The target is a bacterial SCP2 domain-containing protein.

Target sequence: MAYKFPSEEWIAEFGKAINANEEYKRTAATWEGDVVLIFKAEPAIGLDEDFCVWADLWHGECREIKKVTLEEAQKAPFVIMGSYANIKQVFQGKLGPAKATTQGKIKVKGNLPTLVRHLKAIEAMIKCAASIPTKFLDE

Starting minibinder sequence: NKKFKGFMMIVEKFIEMVVKEDKGEGASEEEIIKDVVRLAKYLIKEFGIEDPKEKKETVEKAIEFAKSLINN

Structure prediction before any mutation:
């Protein structure tokens, strides 16, 4: 079964994949802080509003993952925002997250030194996203 | 100084990731160095490095480190 990207069903599968990934558990063992991912609104592909994903990430586990409002999303200690196309490319492994950030394709808000200490956890999380049977909006 | 040394460790970790990404994409050395310079300038801005000597050192060391990774 393929899950629509992005959707509440897809992000639930993402949380499960994170919790099943031993590399993430190991590399994110010291991580403390909620993370928000924002897909910028893009009506042309059916994304009429910003789609905001809130993940409660703590010591190598995803304790909760859910869709939230943009107002709620802005309260997170870490916020990652991009277009649907850019986020899709990152999660497909077609665009490196470091390169996406430095090219301005992904905007990152939060304590950057803390993020840098956990780059291997970010790589593991991207592998989790890539493992989900996915149906993309633009296909 | 200690703050700058910490910053340079962060720069090197990011360079490792960028070089890995670019090598996986078949990028030339010239393309990789261009991306590494862009990365260094992005981090200088994000970390608020204002000292011209530190800015220059960051870019120079970033290039040197990237070349060491490219050459295996």
């Amino acid at each position: 079964m393929a899950y629509k990207f992005p959707s509440e069903e897809w992000i639930a599968e993402f949380g499960k994949a994170i919790n099943a990934n031993e590399e993430y558990k190991r590399t994110a063992a010291t991580w403390e802080g909620d993370v928000v991912l924002i897909f910028k609104a893009e009506p042309a592909i059916g994304l009429d509003e910003d789609f905001c994903v809130w993940a409660d990430l703590w010591h190598g586990e995803c304790r909760e993952i859910k869709k939230v409002t943009l107002e709620e999303a802005q309260k997170a200690p870490f916020v990652i925002m991009g277009s649907y196309a850019n986020i899709k490319q990152v999660f497909q492994g077609k665009l490196g997250p470091a390169k996406a950030t430095t090219q301005g394709k992904i905007k990152v808000k939060g304590n950057l030194p803390t993020l840098v200490r956990h780059l291997k956890a970010i790589e593991a999380m991207i592998k989790c996203a890539a493992s989900i049977p996915t149906k993309f909006l633009d296909e | 100084n200690k703050k700058f040394k910490g910053f340079m460790m962060i720069v090197e970790k990011f360079i490792e990731m960028v070089v890995k990404e670019d090598k996986g994409e078949g990028a030339s050395e010239e393309e990789i160095i261009k991306d590494v310079v862009r990365l260094a300038k992005y981090l200088i801005k994000e970390f608020g490095i204002e000292d011209p000597k530190e800015k220059k050192e960051t870019v120079e060391k970033a290039i040197e480190f990237a070349k060491s990774l490219i050459n295996n």

All structures and binding outcomes described here are computed, not measured.

In helix 1 of the binder, V18 only grazes target A98. What does the substitution V18L do?

Result: Predicted affinity is higher. L18 rests against target A98 and K99, although binder Y42 loses contact with target T102. The longer hydrophobic side chain probably fills space that valine leaves empty. This variant becomes the parent, the design on which further substitutions are made.

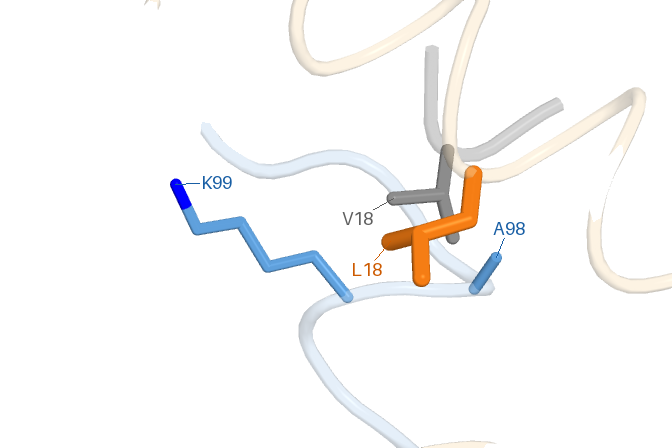
V18L beside target A98 and K99, with the old side chain in gray, the new one in orange and target residues in blue. In every panel, a dashed line is a polar contact in that particular model; a bond that most other predictions lack is treated as absent in the text.

Binder R38, in helix 2, lies against target T102 and Q103 and hydrogen-bonds to their backbone. How does R38L fare?

Result: Predicted affinity is about the same, and the parent stays. L38 merely brushes T102, so the arginine's hydrogen bonds appear dispensable here.

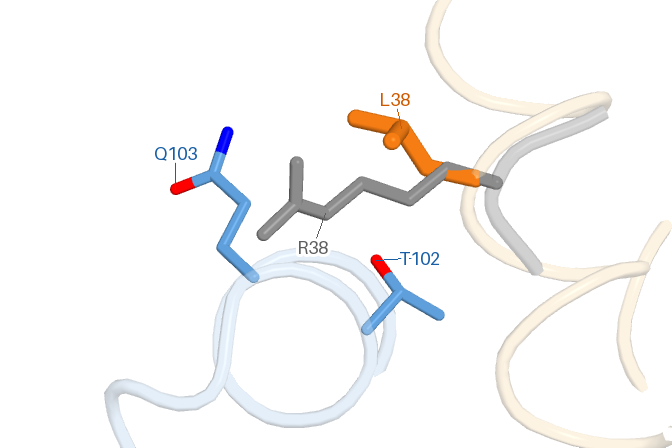
R38L with target T102 and Q103.

On helix 1, binder K13 contacts target V116. What happens with K13Y?

Result: The modelled interface deteriorates, so the variant is dropped. Y13 keeps V116 and also reaches target R117. The contacts do not explain the loss, though a rigid ring may fit this spot poorly.

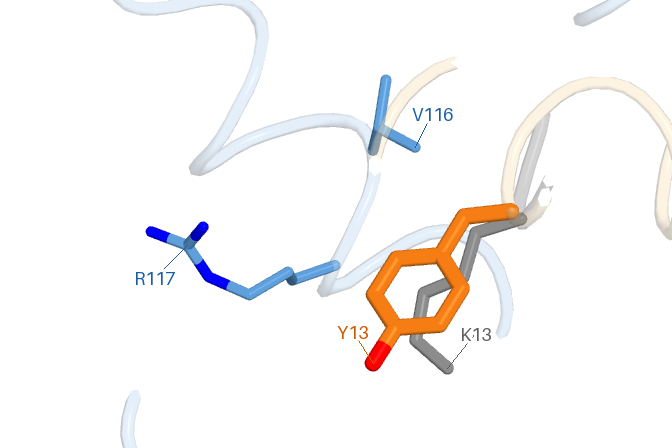
K13Y with target V116 and R117.

Binder E21, in helix 1, sits against target G96 and A98 and hydrogen-bonds to the backbone of A98 and K99. What is the effect of E21S?

Result: Predicted affinity is lower, and E21 stays. S21 only skims G96, and binder L18 loses target A98, while binder Y42 regains target T102. Serine is probably too short to replace a carboxylate that accepts hydrogen bonds from the backbone at the start of a target helix.

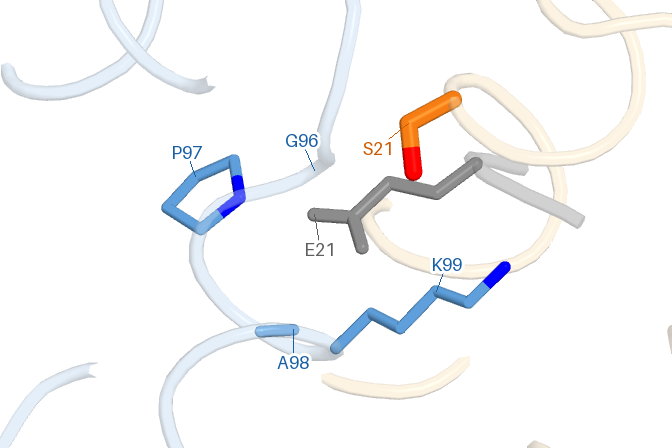
E21S with target G96, P97, A98 and K99.

Binder I10, also in helix 1, nestles against target P113 and V116. How does I10R compare?

Result: The parent remains, because the modelled interface deteriorates. R10 keeps both contacts but brings its positive charge close to target R117, and repulsion is a likely cause.

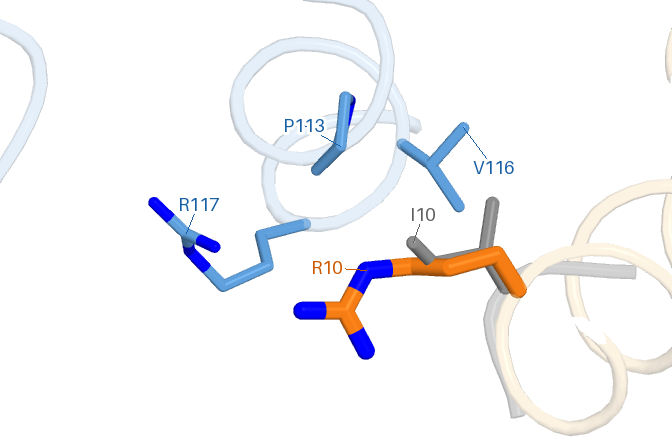
I10R with target P113, V116 and R117.

From helix 2, binder D35 forms a salt bridge with target K99. What follows from lengthening it with D35E?

Result: Predicted affinity is lower, and D35 is kept. E35 exchanges the salt bridge for a hydrogen bond to target Q103, apparently a poor trade in this parent.

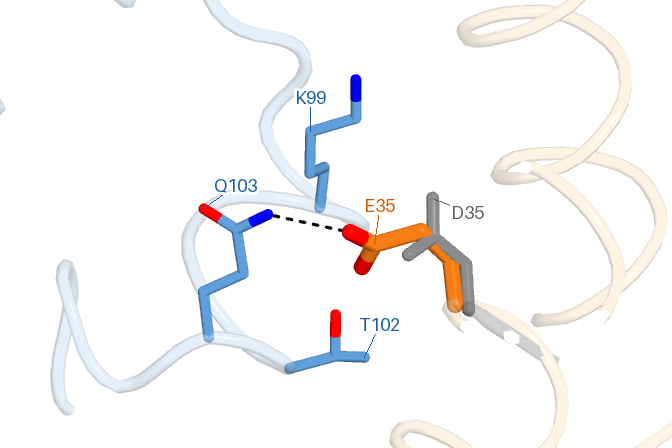
D35E with target K99, T102 and Q103.

Two helix 1 residues make salt bridges, binder K20 with target E123 and binder E25 with target K99. What do K20F and E25R do together?

Result: The modelled interface deteriorates, and neither is adopted. F20 hardly reaches E123, while R25 turns to target L95 and hydrogen-bonds to the backbone of target G93. Binder Y42 regains target T102. Losing two salt bridges plausibly outweighs these gains, but the substitutions cannot be judged separately.

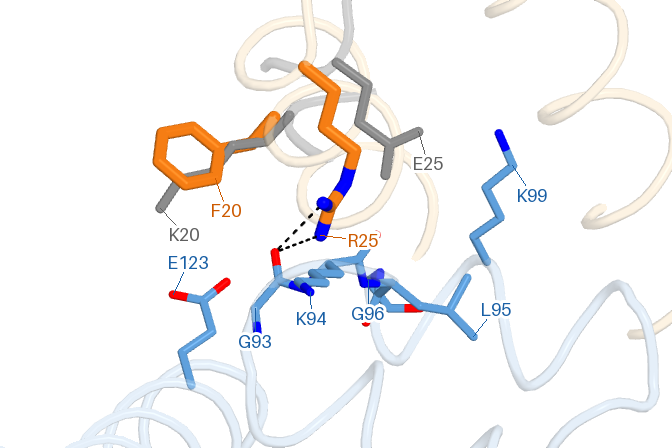
K20F and E25R with target G93, K94, L95, G96, K99 and E123.

In helix 1, binder K13 touches target V116 and binder D22 forms a salt bridge with target K99. How does a variant with K13L and D22E fare?

Result: Predicted affinity is much higher, making this the new parent. L13 stays on V116, and E22 lies against K99 in place of the salt bridge. Binder E21 gains contact with target P97, and binder D35 hydrogen-bonds to target Q103. Leucine may suit the nonpolar valine better than lysine does, but neither substitution can be credited alone.

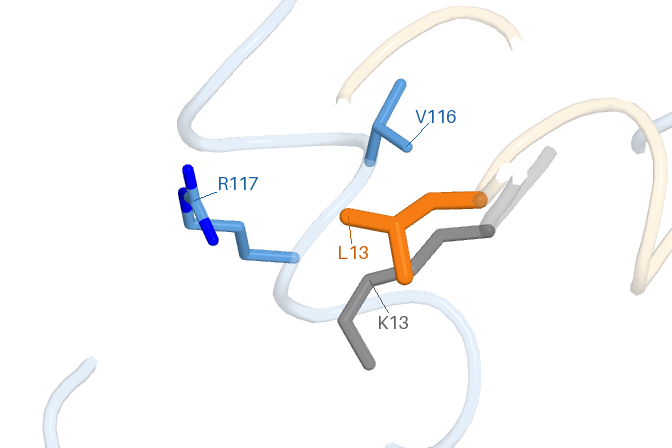
K13L with target V116 and R117.

Binder E30, in helix 2, has no lasting contact with the target. What does the charge reversal E30K do?

Result: The modelled interface is essentially unchanged, and so is the parent. K30 makes no lasting contact either, which probably explains why the charge matters little.

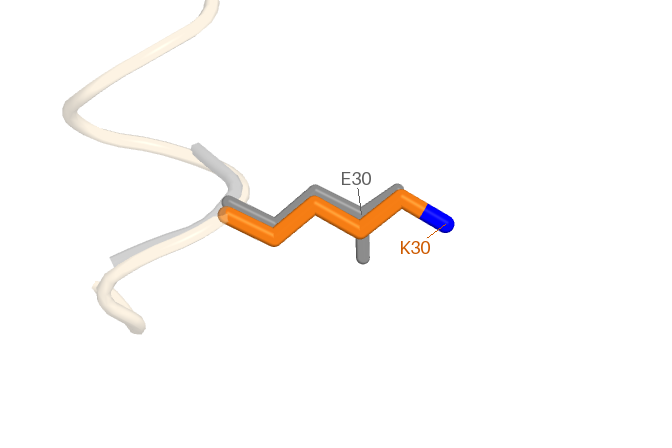
E30K, with no target residue near enough to be drawn.

Binder E21 now covers target G96, P97 and A98 while keeping its backbone hydrogen bonds, and its neighbour E22 leans on target K99. What happens with E21Y and E22W?

Result: Predicted affinity is far lower, and the variant is discarded. The binder adopts a different pose, with Y21 on target N111, L112 and P113, and W22 on target P113 and R117. Two bulky rings seem unable to stand in for the glutamates at the original site, though their separate effects are unknown.

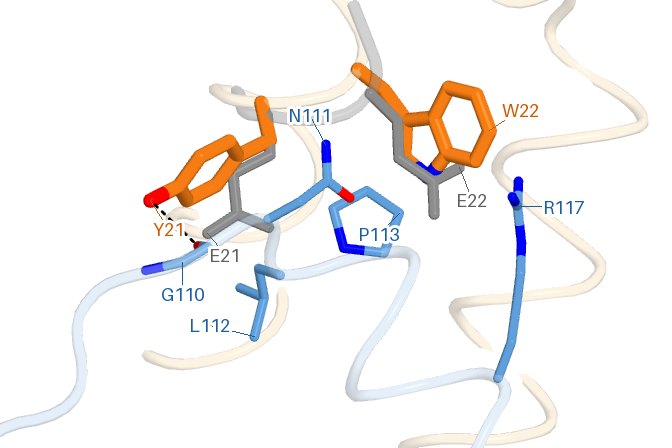
E21Y and E22W, with the old binder laid onto the new pose, beside target G110, N111, L112, P113 and R117.

In helix 2, binder E46 makes only glancing contact with target L112. What is the effect of E46K?

Result: The modelled interface deteriorates, so E46 stays. K46 sits more fully against L112, but binder D35 loses its hydrogen bond to target Q103. Adding positive charge near a lysine-rich target surface may be unfavorable, although the contacts show no specific repulsion.

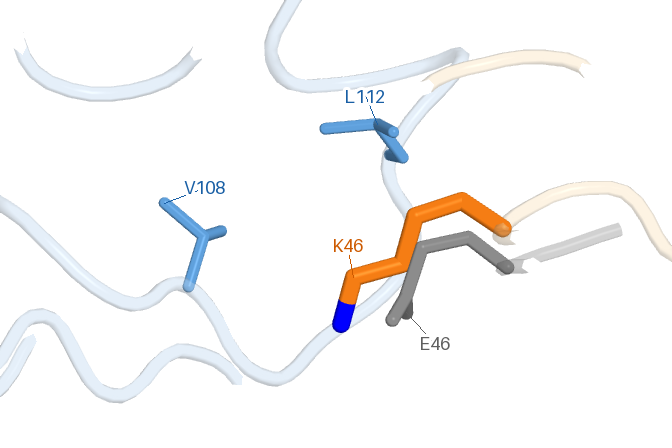
E46K with target V108 and L112.

Binder R38 lies against target T102 and Q103, and binder E46 grazes target L112. How do the helix 2 substitutions R38T and E46L fare together?

Result: Predicted affinity is much lower, and the parent is retained. T38 scarcely meets T102, L46 gets no better hold on L112, and the bond from binder D35 to target Q103 disappears. Since R38L is tolerated in an earlier parent, losing arginine may not be the whole cause, and the blame cannot be divided.

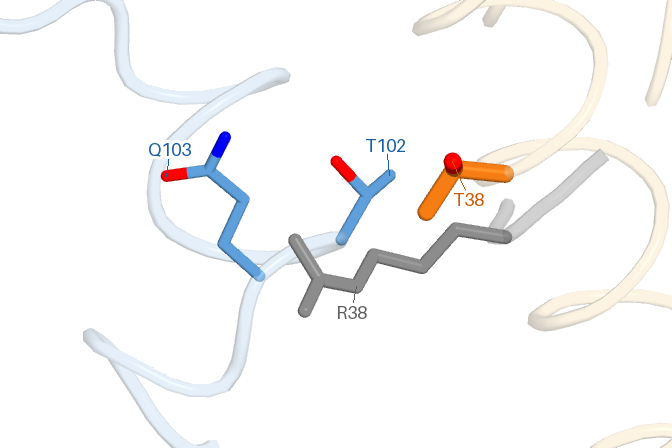
R38T with target T102 and Q103.

Binder L13 rests on target V116 from helix 1. What does L13M change?

Result: Predicted affinity holds about level, and leucine stays. M13 touches both V116 and target R117. Tyrosine reaches R117 too, so that contact alone does not appear to decide the outcome; a nonaromatic hydrophobic side chain seems adequate.

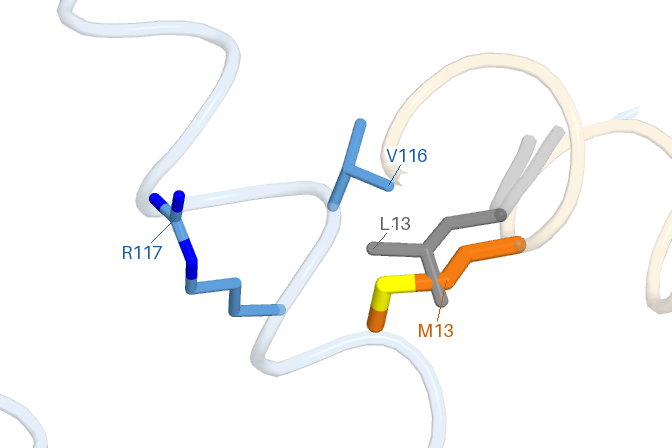
L13M with target V116 and R117.

Binder E21 contacts target G96 to A98 and hydrogen-bonds to the backbone of A98 and K99. What follows from E21R?

Result: The modelled interface deteriorates sharply, and the variant is set aside. R21 still touches G96, but bonds to the backbone of target G93 and forms a salt bridge with target E123, which binder K20 loses. Binder F14 and M17 lose target T101 and A98, respectively, while binder D35 gains target K99 and Y42 gains T102. Arginine cannot accept the backbone hydrogen bonds that glutamate does, probably the main cost.

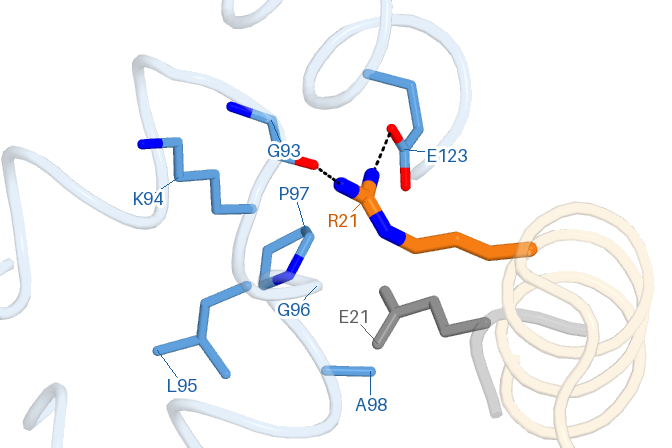
E21R with target G93, K94, L95, G96, P97, A98 and E123.

Binder L18, in helix 1, sits against target A98 and K99. What does the reversion L18V do in this parent?

Result: Predicted affinity is far lower, so leucine remains. The binder shifts to another pose, with V18 on target L112. Leucine's extra reach seems to help hold the pose, and more so here than in the starting design, which occupies the site with valine.

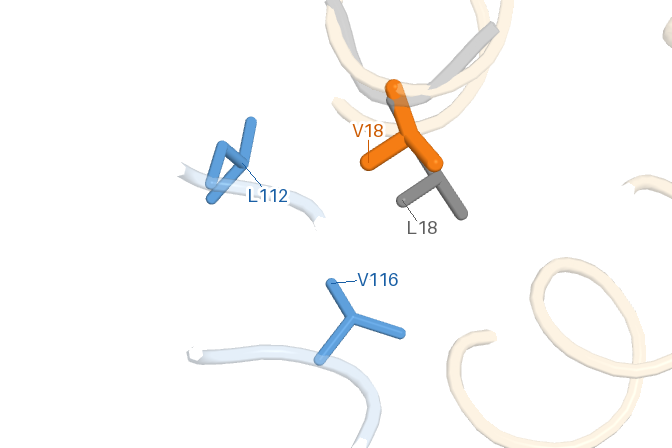
L18V, with the old binder laid onto the new pose, beside target L112 and V116.

In helix 1, binder M17 contacts target A98, L119 and E123, while binder E21 bonds to the backbone of target A98 and K99. How do M17D and E21D fare?

Result: The modelled interface deteriorates greatly, and both are rejected. D17 touches target P97 and A98 and bonds to the A98 backbone, but leaves L119 and sits near the like-charged E123. D21 reaches only target G96, bonding to its backbone. Nearby contacts rearrange, including binder L18 losing A98. Lost hydrophobic packing, repulsion and shorter reach could all contribute.

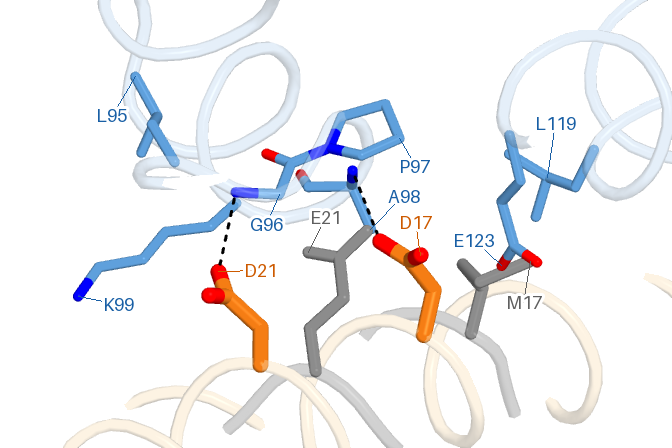
M17D and E21D with target L95, G96, P97, A98, K99, L119 and E123.

Binder A27, in the loop between the helices, has no persistent target contact. What does A27D do?

Result: Predicted affinity is higher, and this variant becomes the parent. D27 forms a salt bridge with target K99. Binder E25 also gains a hydrogen bond to the backbone of target G96, and binder Y42 reaches target L112. The added acid probably helps by complementing the lysine without displacing an existing contact.

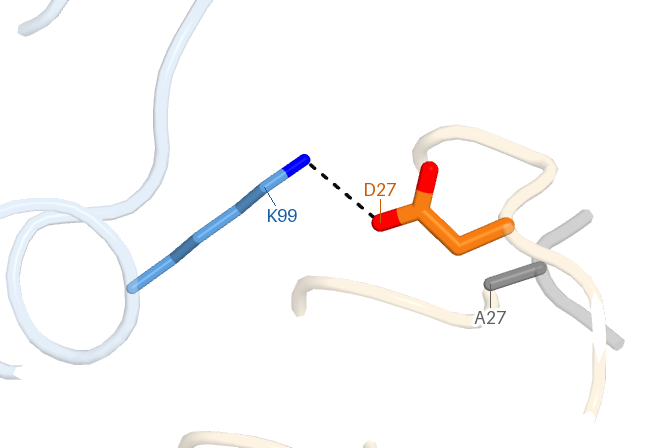
A27D with target K99.

From helix 1, binder L18 now contacts target A98, K99 and T102. What happens with L18K?

Result: Predicted affinity is much lower, and the parent stands. No reliable pose emerges, so the new contacts cannot be described. A positive charge probably suits this packed position beside K99 badly.

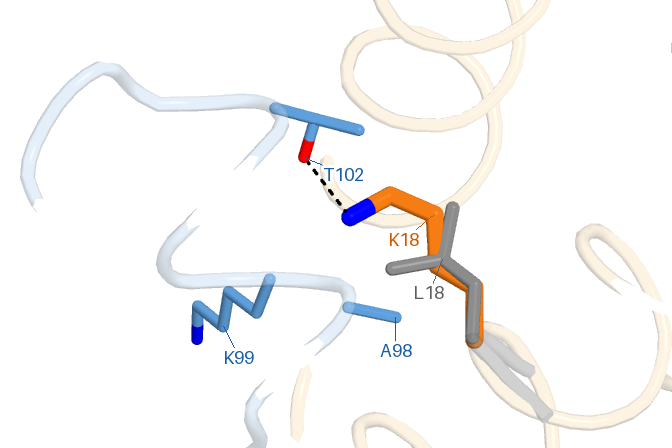
L18K with target A98, K99 and T102.

The best design carries K13L, V18L, D22E and A27D. Its modelled interface is confident, and its predicted affinity is much higher than that of the starting design.

Final sequence: NKKFKGFMMIVELFIEMLVKEEKGEGDSEEEIIKDVVRLAKYLIKEFGIEDPKEKKETVEKAIEFAKSLINN

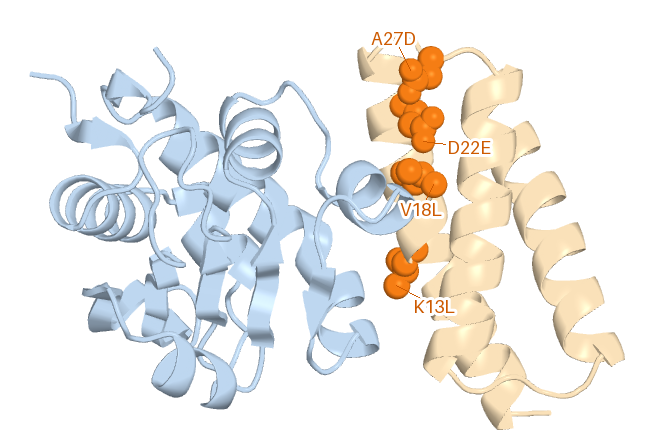
The final complex, with the target in pale blue, the binder in pale orange and side chains that differ from the start as orange spheres.

For this target, the predictions favor hydrophobic packing bordered by acidic side chains. The clearest preferences are leucine at binder position 18, against target A98, K99 and T102, and glutamate at 21, hydrogen-bonded to the backbone of A98 and K99. Binder I10 and leucine or methionine at 13 cover target V116, while binder M17 reaches target L119. Binder F14, L39, Y42 and F47 complete the packing, though none is tested by substitution.

Around target K99, the predictions favor the acids at binder positions 22, 25 and 27, with direct evidence for adding D27. They also favor keeping binder D35 and E46, and the salt bridge from binder K20 to target E123, although K20 is only changed as part of a pair. Positions 30 and 38 each tolerate the single substitution tried. They disfavor positive charge at 10, 18, 21 and 46, tyrosine at 13, shorter side chains at 18 and 21, and paired aromatic rings at 21 and 22.